Researcher: The target is a helix-turn-helix protein from Romboutsia.

Target sequence: MGLKGLKAKRMLMGLTQQDISKKIGIACKTYNFKENGRNDFTLSEVSKISKYLDLSAQEIKDIFINCNEV

Starting minibinder: SNNLGPGEETPEELLEVIADDLNGAAAFVKVVERMKDPGERAILKIQSPAIARVKRKLAAMRKELSKTTGDPKKLRRLQRRVRRLQRRLKRATQ

The predicted pose of the binder on its target:
Amino acid sequence: MGLKGLKAKRMLMGLTQQDISKKIGIACKTYNFKENGRNDFTLSEVSKISKYLDLSAQEIKDIFINCNEV
Amino acid sequence: SNNLGPGEETPEELLEVIADDLNGAAAFVKVVERMKDPGERAILKIQSPAIARVKRKLAAMRKELSKTTGDPKKLRRLQRRVRRLQRRLKRATQ
Repeated sequence: MGLKGLKAKRMLMGLTQQDISKKIGIACKTYNFKENGRNDFTLSEVSKISKYLDLSAQEIKDIFINCNEV
Repeated sequence: SNNLGPGEETPEELLEVIADDLNGAAAFVKVVERMKDPGERAILKIQSPAIARVKRKLAAMRKELSKTTGDPKKLRRLQRRVRRLQRRLKRATQ
């Protein structure tokens, strides 16, 4: 799942990287790097993304916590 | 220009992010085209919200660049890239 799941969820909701980065208060270049795995999201950013996308507890776990684990 | 405050991206950086979103939208369309359910395929194909947003972002960038003064070579290069992305987006939605 991992960050590809974040990208998929964002795409299904019709949001560009610019849209979501503006909402959570970071530069869209910064968001781009983080969504593509170059830098980690902070816990504050994870919280804002999860609220904005209305992510379930399972989705939060699959995207941000168990991205590489089974 | 005062249009880009501290922490805002350059036109080049914004186009890179928009191009990445276009790549994601195009990949999404290809996945949808492989779905067996024609009803689900038709719904997801008709003006996906992500595609509509990328289209609007490119149109806005094109308009902004037409009003921008600066290095003519750089502006022409950016304008050509925007038009190429617009054509690619059009093909991806056919």

Modeller: All structures and binding outcomes here are computed estimates, and none has been measured.

Researcher: In the first round, would E9R with V54Y hurt how the binder sticks to the target?

Modeller: Yes, it's predicted to hurt badly. The binder's loop residue E9 lies against target A27, C28 and K29, hydrogen-bonding to the backbone of C28 and K29, while V54 in helix 2 only grazes target T16. The variant has no reliable pose, so I can only infer that arginine suits that backbone poorly. The starting design remains the baseline.

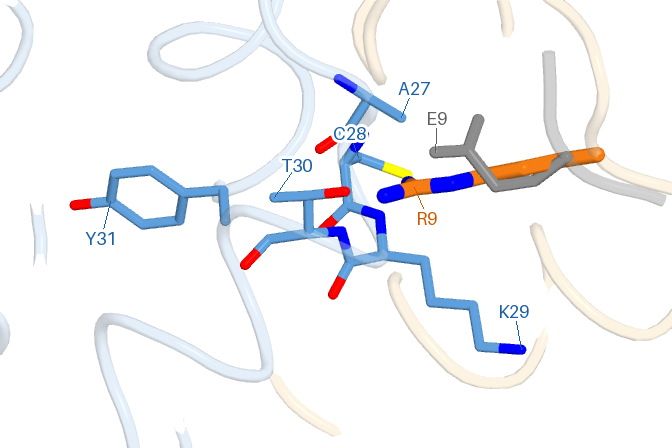
E9R is overlaid on the earlier pose near target A27, C28 and K29, with the old side chain gray, the new one orange and target residues blue. These views use one predicted model apiece and draw its polar contacts as dashes; the text follows the consensus of the predictions, so the two can differ.

Researcher: Is F28W with A50N favourable or unfavourable for binding?

Modeller: Strongly unfavourable, by prediction. Binder F28 in helix 1 rests on target L12, and A50 in helix 2 sits against target G14. Larger side chains may crowd these spots, though their placement is uncertain.

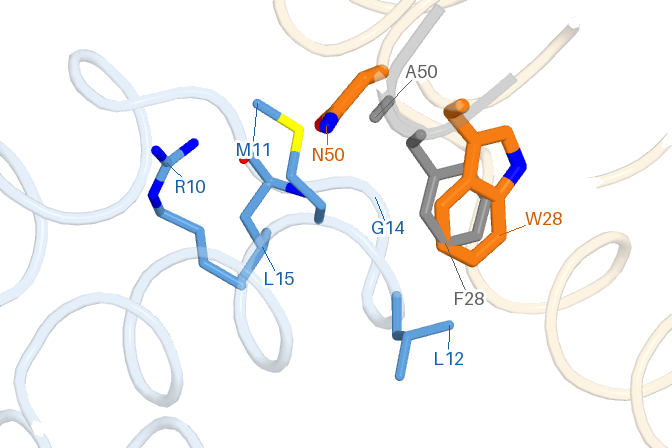
F28W and A50N are overlaid on the earlier pose near target M11, L12 and G14.

Researcher: Explain what D21E with R53M does to binding.

Modeller: It should impair it severely. Binder D21 forms a salt bridge with target R10 and hydrogen-bonds to target Q17, while binder R53 pairs with target D19. No dependable pose emerges. Glutamate keeps the charge but may overreach, and methionine cannot form a salt bridge.

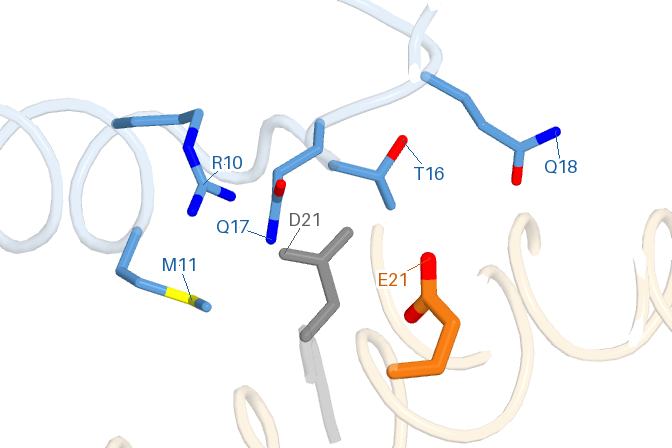
D21E is laid onto the earlier pose beside target R10, T16 and Q17.

Researcher: Is F28L with A50R an upgrade?

Modeller: No, a predicted downgrade. Leucine may cover target L12 less well than the aromatic ring, and arginine may be too long for alanine's place against target G14. The new contacts are unresolved.

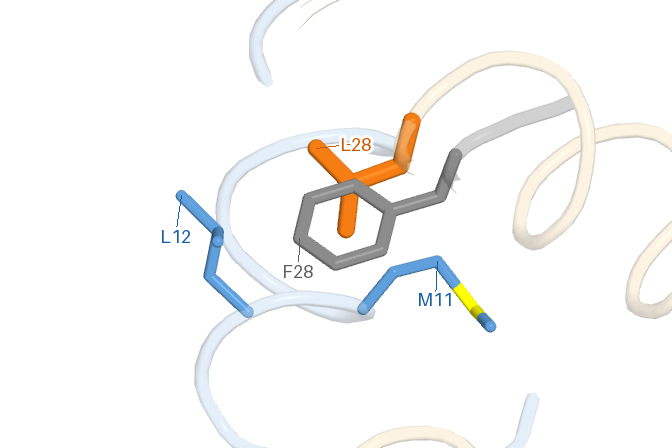
F28L is shown with target M11 and L12.

Researcher: Does D20Q with V54L tend to improve or spoil binding?

Modeller: It's expected to spoil it badly. Binder D20 in helix 1 pairs with target K7 and hydrogen-bonds to target Q17, N32 and N36. Longer, neutral glutamine plausibly disrupts that network, but the variant cannot be placed reliably, and V54L may contribute.

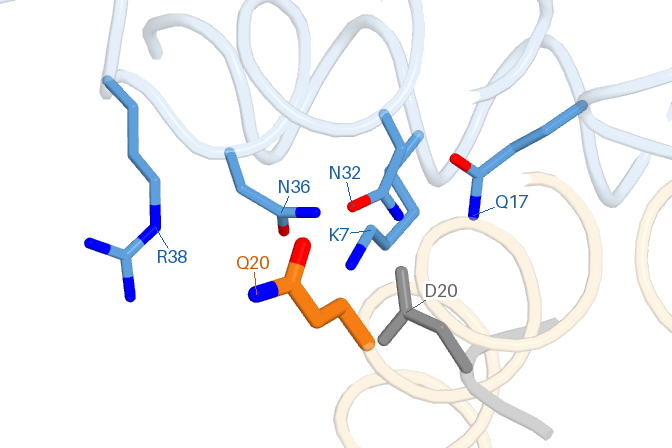
D20Q is laid onto the earlier pose among target K7, Q17, N32 and N36.

Researcher: How does L14P with V17L change affinity?

Modeller: It's predicted to lower it sharply. Binder V17 nestles among target Q17, C28 and N32, while binder L14 skims target Q18 and C28. Proline could distort helix 1, and leucine could overfill valine's space, though there is no trustworthy pose to check.

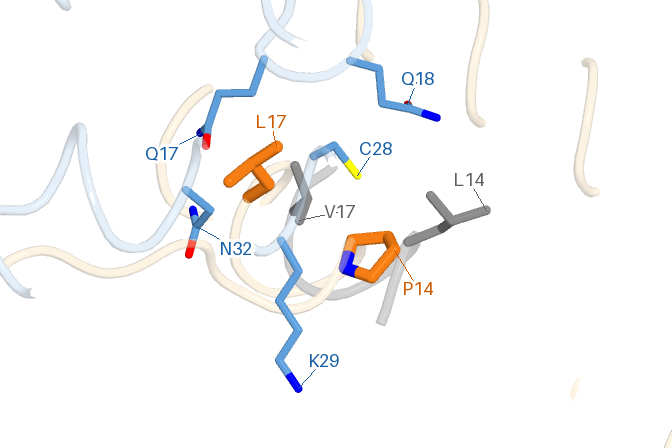
L14P and V17L are overlaid on the earlier pose near target Q17, Q18, C28 and N32.

Researcher: Would A26K with P72Q hurt binding?

Modeller: Yes, it's predicted to hurt. Neither A26 in the binder's helix 1 nor P72 in helix 3 has a steady target contact, and the variant's pose is uncertain. The contacts don't explain this loss.

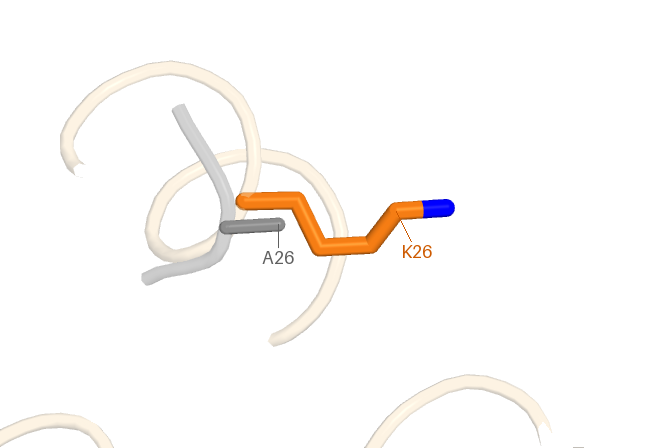
A26K is shown with no target residue close enough to draw.

Researcher: State whether E9R with I18V is favourable or unfavourable.

Modeller: Very unfavourable in the model, with no settled pose. Binder I18 only brushes target Q18, so I suspect E9R more. It puts a positive charge beside target K29 and may forfeit the backbone hydrogen bonds.

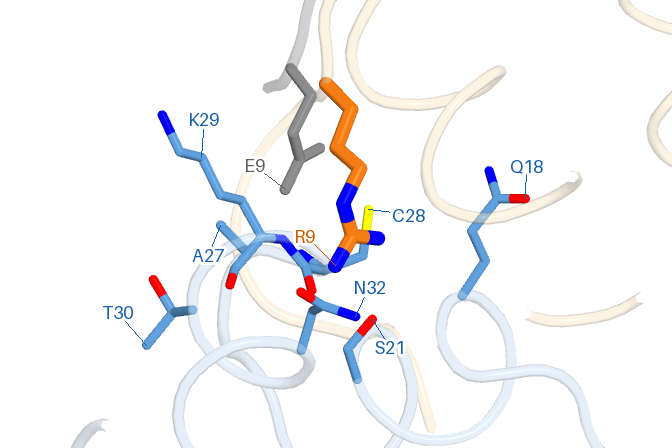
E9R is laid onto the earlier pose near target A27, C28 and K29.

Researcher: What does D21T with K57Y do to binding?

Modeller: It's expected to impair it greatly. Binder K57 in helix 2 leans on target Q18 and pairs with target D19, as binder D21 does with target R10. The new arrangement is unclear, but both replacements are neutral, so lost salt bridges are a plausible cause.

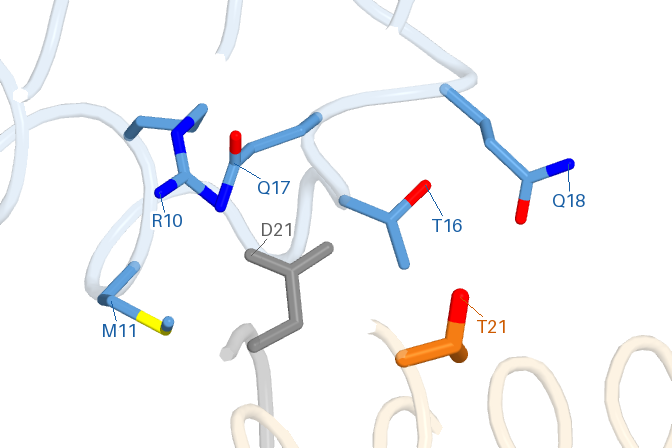
D21T is overlaid on the earlier pose beside target R10, T16 and Q17.

Researcher: Is E9W with F28A an upgrade?

Modeller: No, a steep predicted downgrade, without a convincing pose. Tryptophan lacks glutamate's carboxylate for bonding to the target backbone, and alanine removes the ring that meets target L12. Either could be responsible.

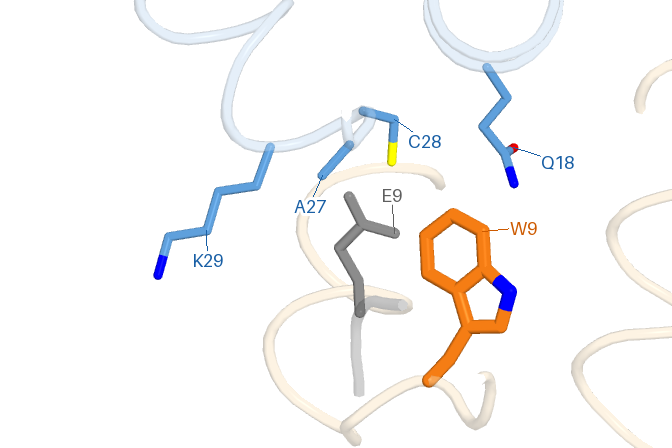
E9W is laid onto the earlier pose near target A27, C28 and K29.

Researcher: Does E9Q with P49D improve or spoil binding?

Modeller: It should spoil it severely, and the new contacts are unknown. Glutamine keeps roughly the shape of binder E9, hinting that charge matters near target C28 and K29. However, P49D alters a helix 2 residue that lightly touches target G14, so charge at position 9 isn't isolated.

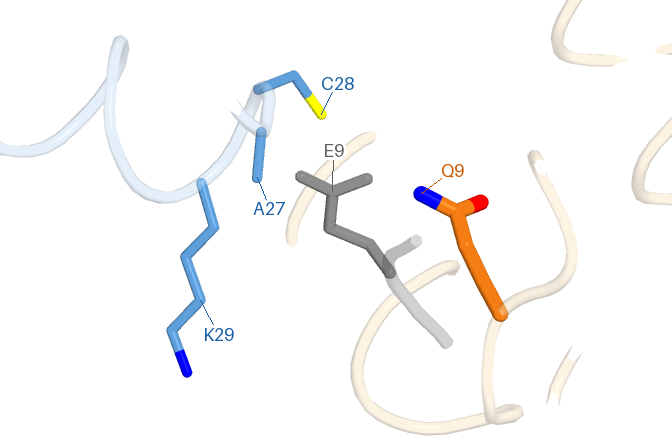
E9Q is overlaid on the earlier pose beside target A27, C28 and K29.

Researcher: How does I18V with F28N change affinity?

Modeller: It's computed to lower it greatly, leaving no clear pose. Polar asparagine is probably a poor substitute for phenylalanine against hydrophobic target L12. I18V trims a side chain with only a marginal contact, though it could contribute.

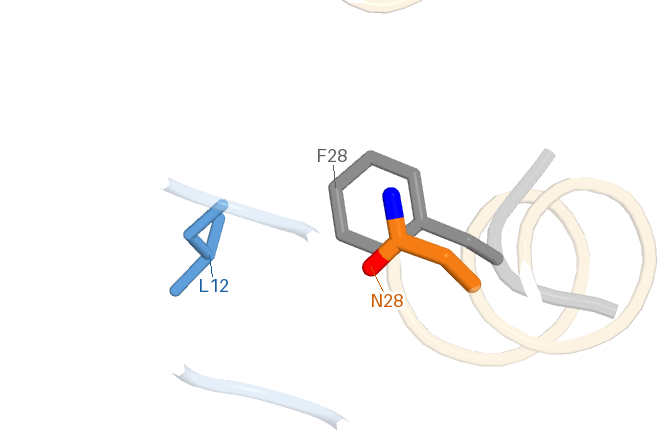
F28N is laid onto the earlier pose beside target L12.

Researcher: Would V17Y with K57M hurt binding?

Modeller: Yes, it's predicted to hurt a lot. Tyrosine may not fit valine's place among target Q17, C28 and N32, and methionine gives up the charge that pairs with target D19. Neither new side chain can be positioned with confidence.

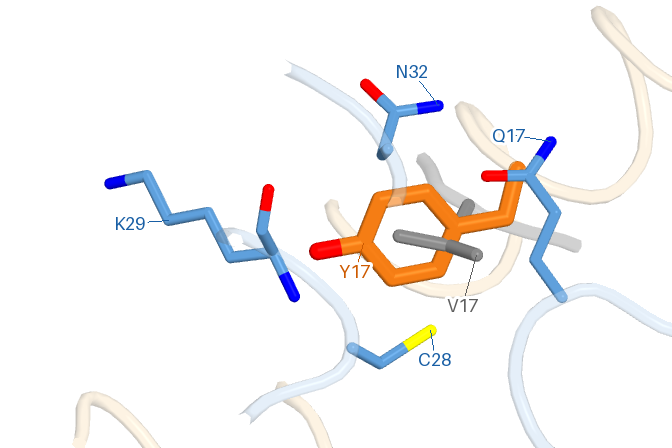
V17Y is shown with target Q17, C28, K29 and N32.

Researcher: Is E13W with V54Q favourable or unfavourable?

Modeller: Highly unfavourable, as modelled. Binder E13 in helix 1 forms a salt bridge with target K29, which tryptophan cannot keep, while V54Q puts a polar group near target T16. Without a firm pose, the lost charge is only a likely cause. The baseline is still the starting design.

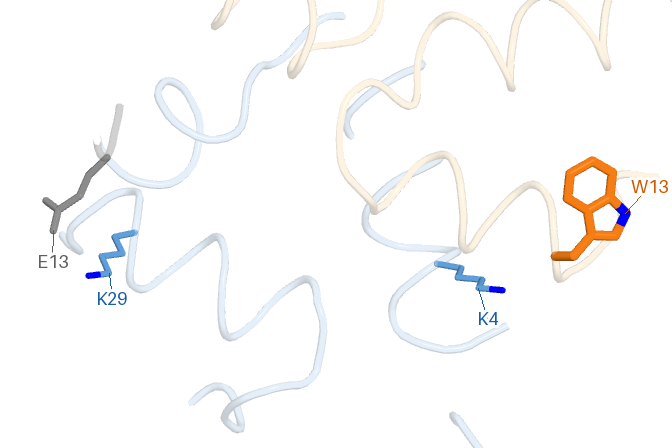
E13W is overlaid on the earlier pose near target K4 and K29.

Researcher: Explain what I51M with V54I does to binding.

Modeller: It's predicted to enhance it. In the binder's helix 2, position 51 has no steady target contact before or after, and I54 grazes target T16 as valine does. Elsewhere, binder A25 gains contact with target M11. The helices may settle differently, but the edited residues' contacts don't explain the gain. Both replacements enter the baseline.

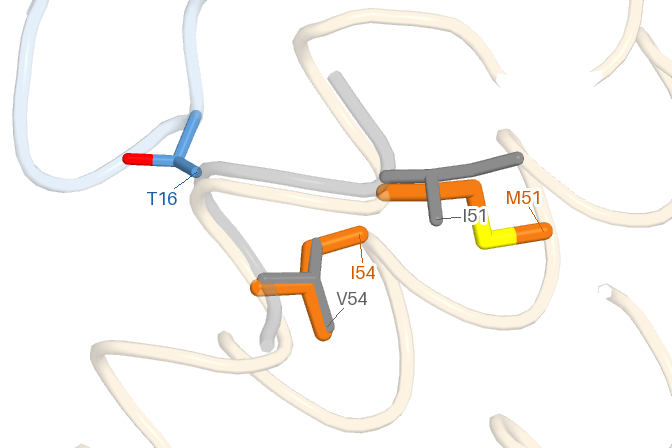
I51M and V54I are shown with target T16.

Researcher: Is E13D with A25V an upgrade on that baseline?

Modeller: Yes, a predicted upgrade, and both carry forward. Binder D13 keeps the salt bridge with target K29, and V25 offers target M11 more hydrophobic surface than alanine, which may help.

The pose shifts, bringing binder L14 against target C28, and binder Q47 and A50 against target L12. Meanwhile, binder D21 loses contact with target T16, binder K57 leaves target Q18, and binder R53 loses its salt bridge to target D19. Neither replacement can be credited alone.

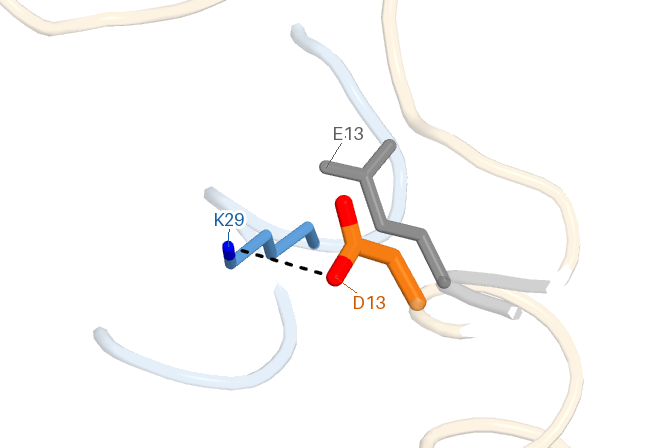
E13D is shown beside target K29.

Researcher: Does E16D with I46R tend to improve or spoil binding?

Modeller: It's expected to improve it, so both join the baseline. Binder I46 in helix 2 has no steady target contact, whereas R46 hydrogen-bonds to the backbone of target L12. Arginine's reach and donor groups suit a backbone carbonyl. Binder position 16 has no steady contact either way, though this round doesn't separate the replacements.

The pose shifts again. Binder Q47 hydrogen-bonds to the backbone of target M11, binder F28 also reaches that methionine, and binder D21 regains target T16. The previous round's new contacts from binder L14, Q47 and A50 disappear.

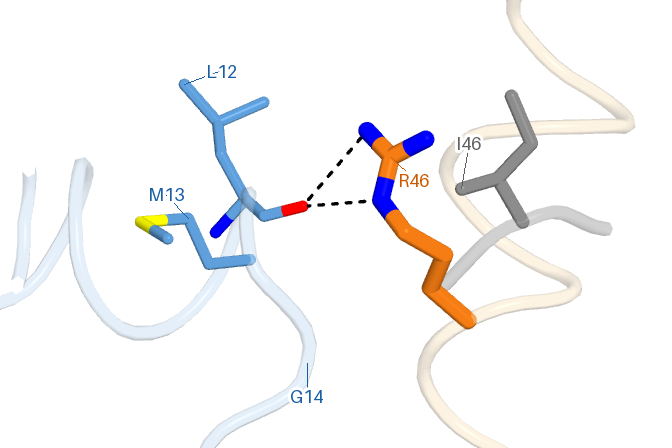
I46R is shown near target L12, M13 and G14, with the old binder laid onto the new pose.

Researcher: Which design is best overall?

Modeller: The one carrying E13D, E16D, A25V, I46R, I51M and V54I. It is predicted to bind far better than the start, with a confidently modelled interface.

Final sequence: SNNLGPGEETPEDLLDVIADDLNGVAAFVKVVERMKDPGERAILKRQSPAMARIKRKLAAMRKELSKTTGDPKKLRRLQRRVRRLQRRLKRATQ

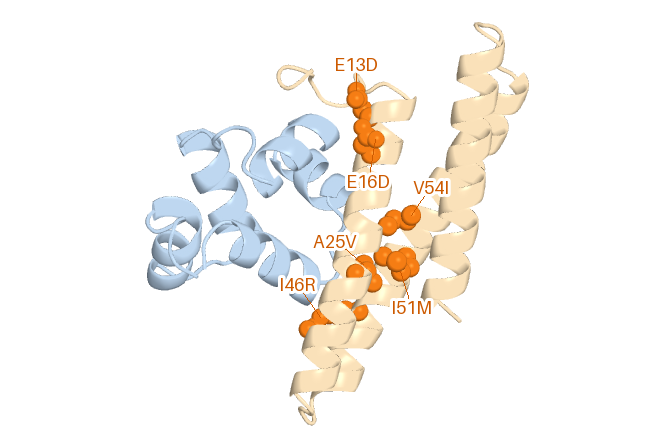
The final complex shows the target in pale blue and the binder in pale orange, with side chains that differ from the start as orange spheres.

Researcher: What does this target want from a binder?

Modeller: The predictions favour an acidic face on helix 1 and the preceding loop. That means binder E9 at the backbone of target C28, an acidic residue at position 13 beside target K29, and aspartates at 20 and 21 pairing with target K7 and R10 and bonding to target Q17.

They also favour well-fitted hydrophobic side chains: binder V17 against target C28, V25 on target M11, F28 across target M11 and L12, and I54 on target T16.

Long, basic side chains appear to suit helix 2. In the final model, binder R46 reaches the backbone of target L12, binder R53 again pairs with target D19, and binder K57 is back against target Q18.

The predictions argue against removing those acidic charges, lengthening binder D20 or D21, enlarging V17, replacing F28 or putting proline in helix 1. Since the replacements all come in pairs, each single-position preference remains an inference.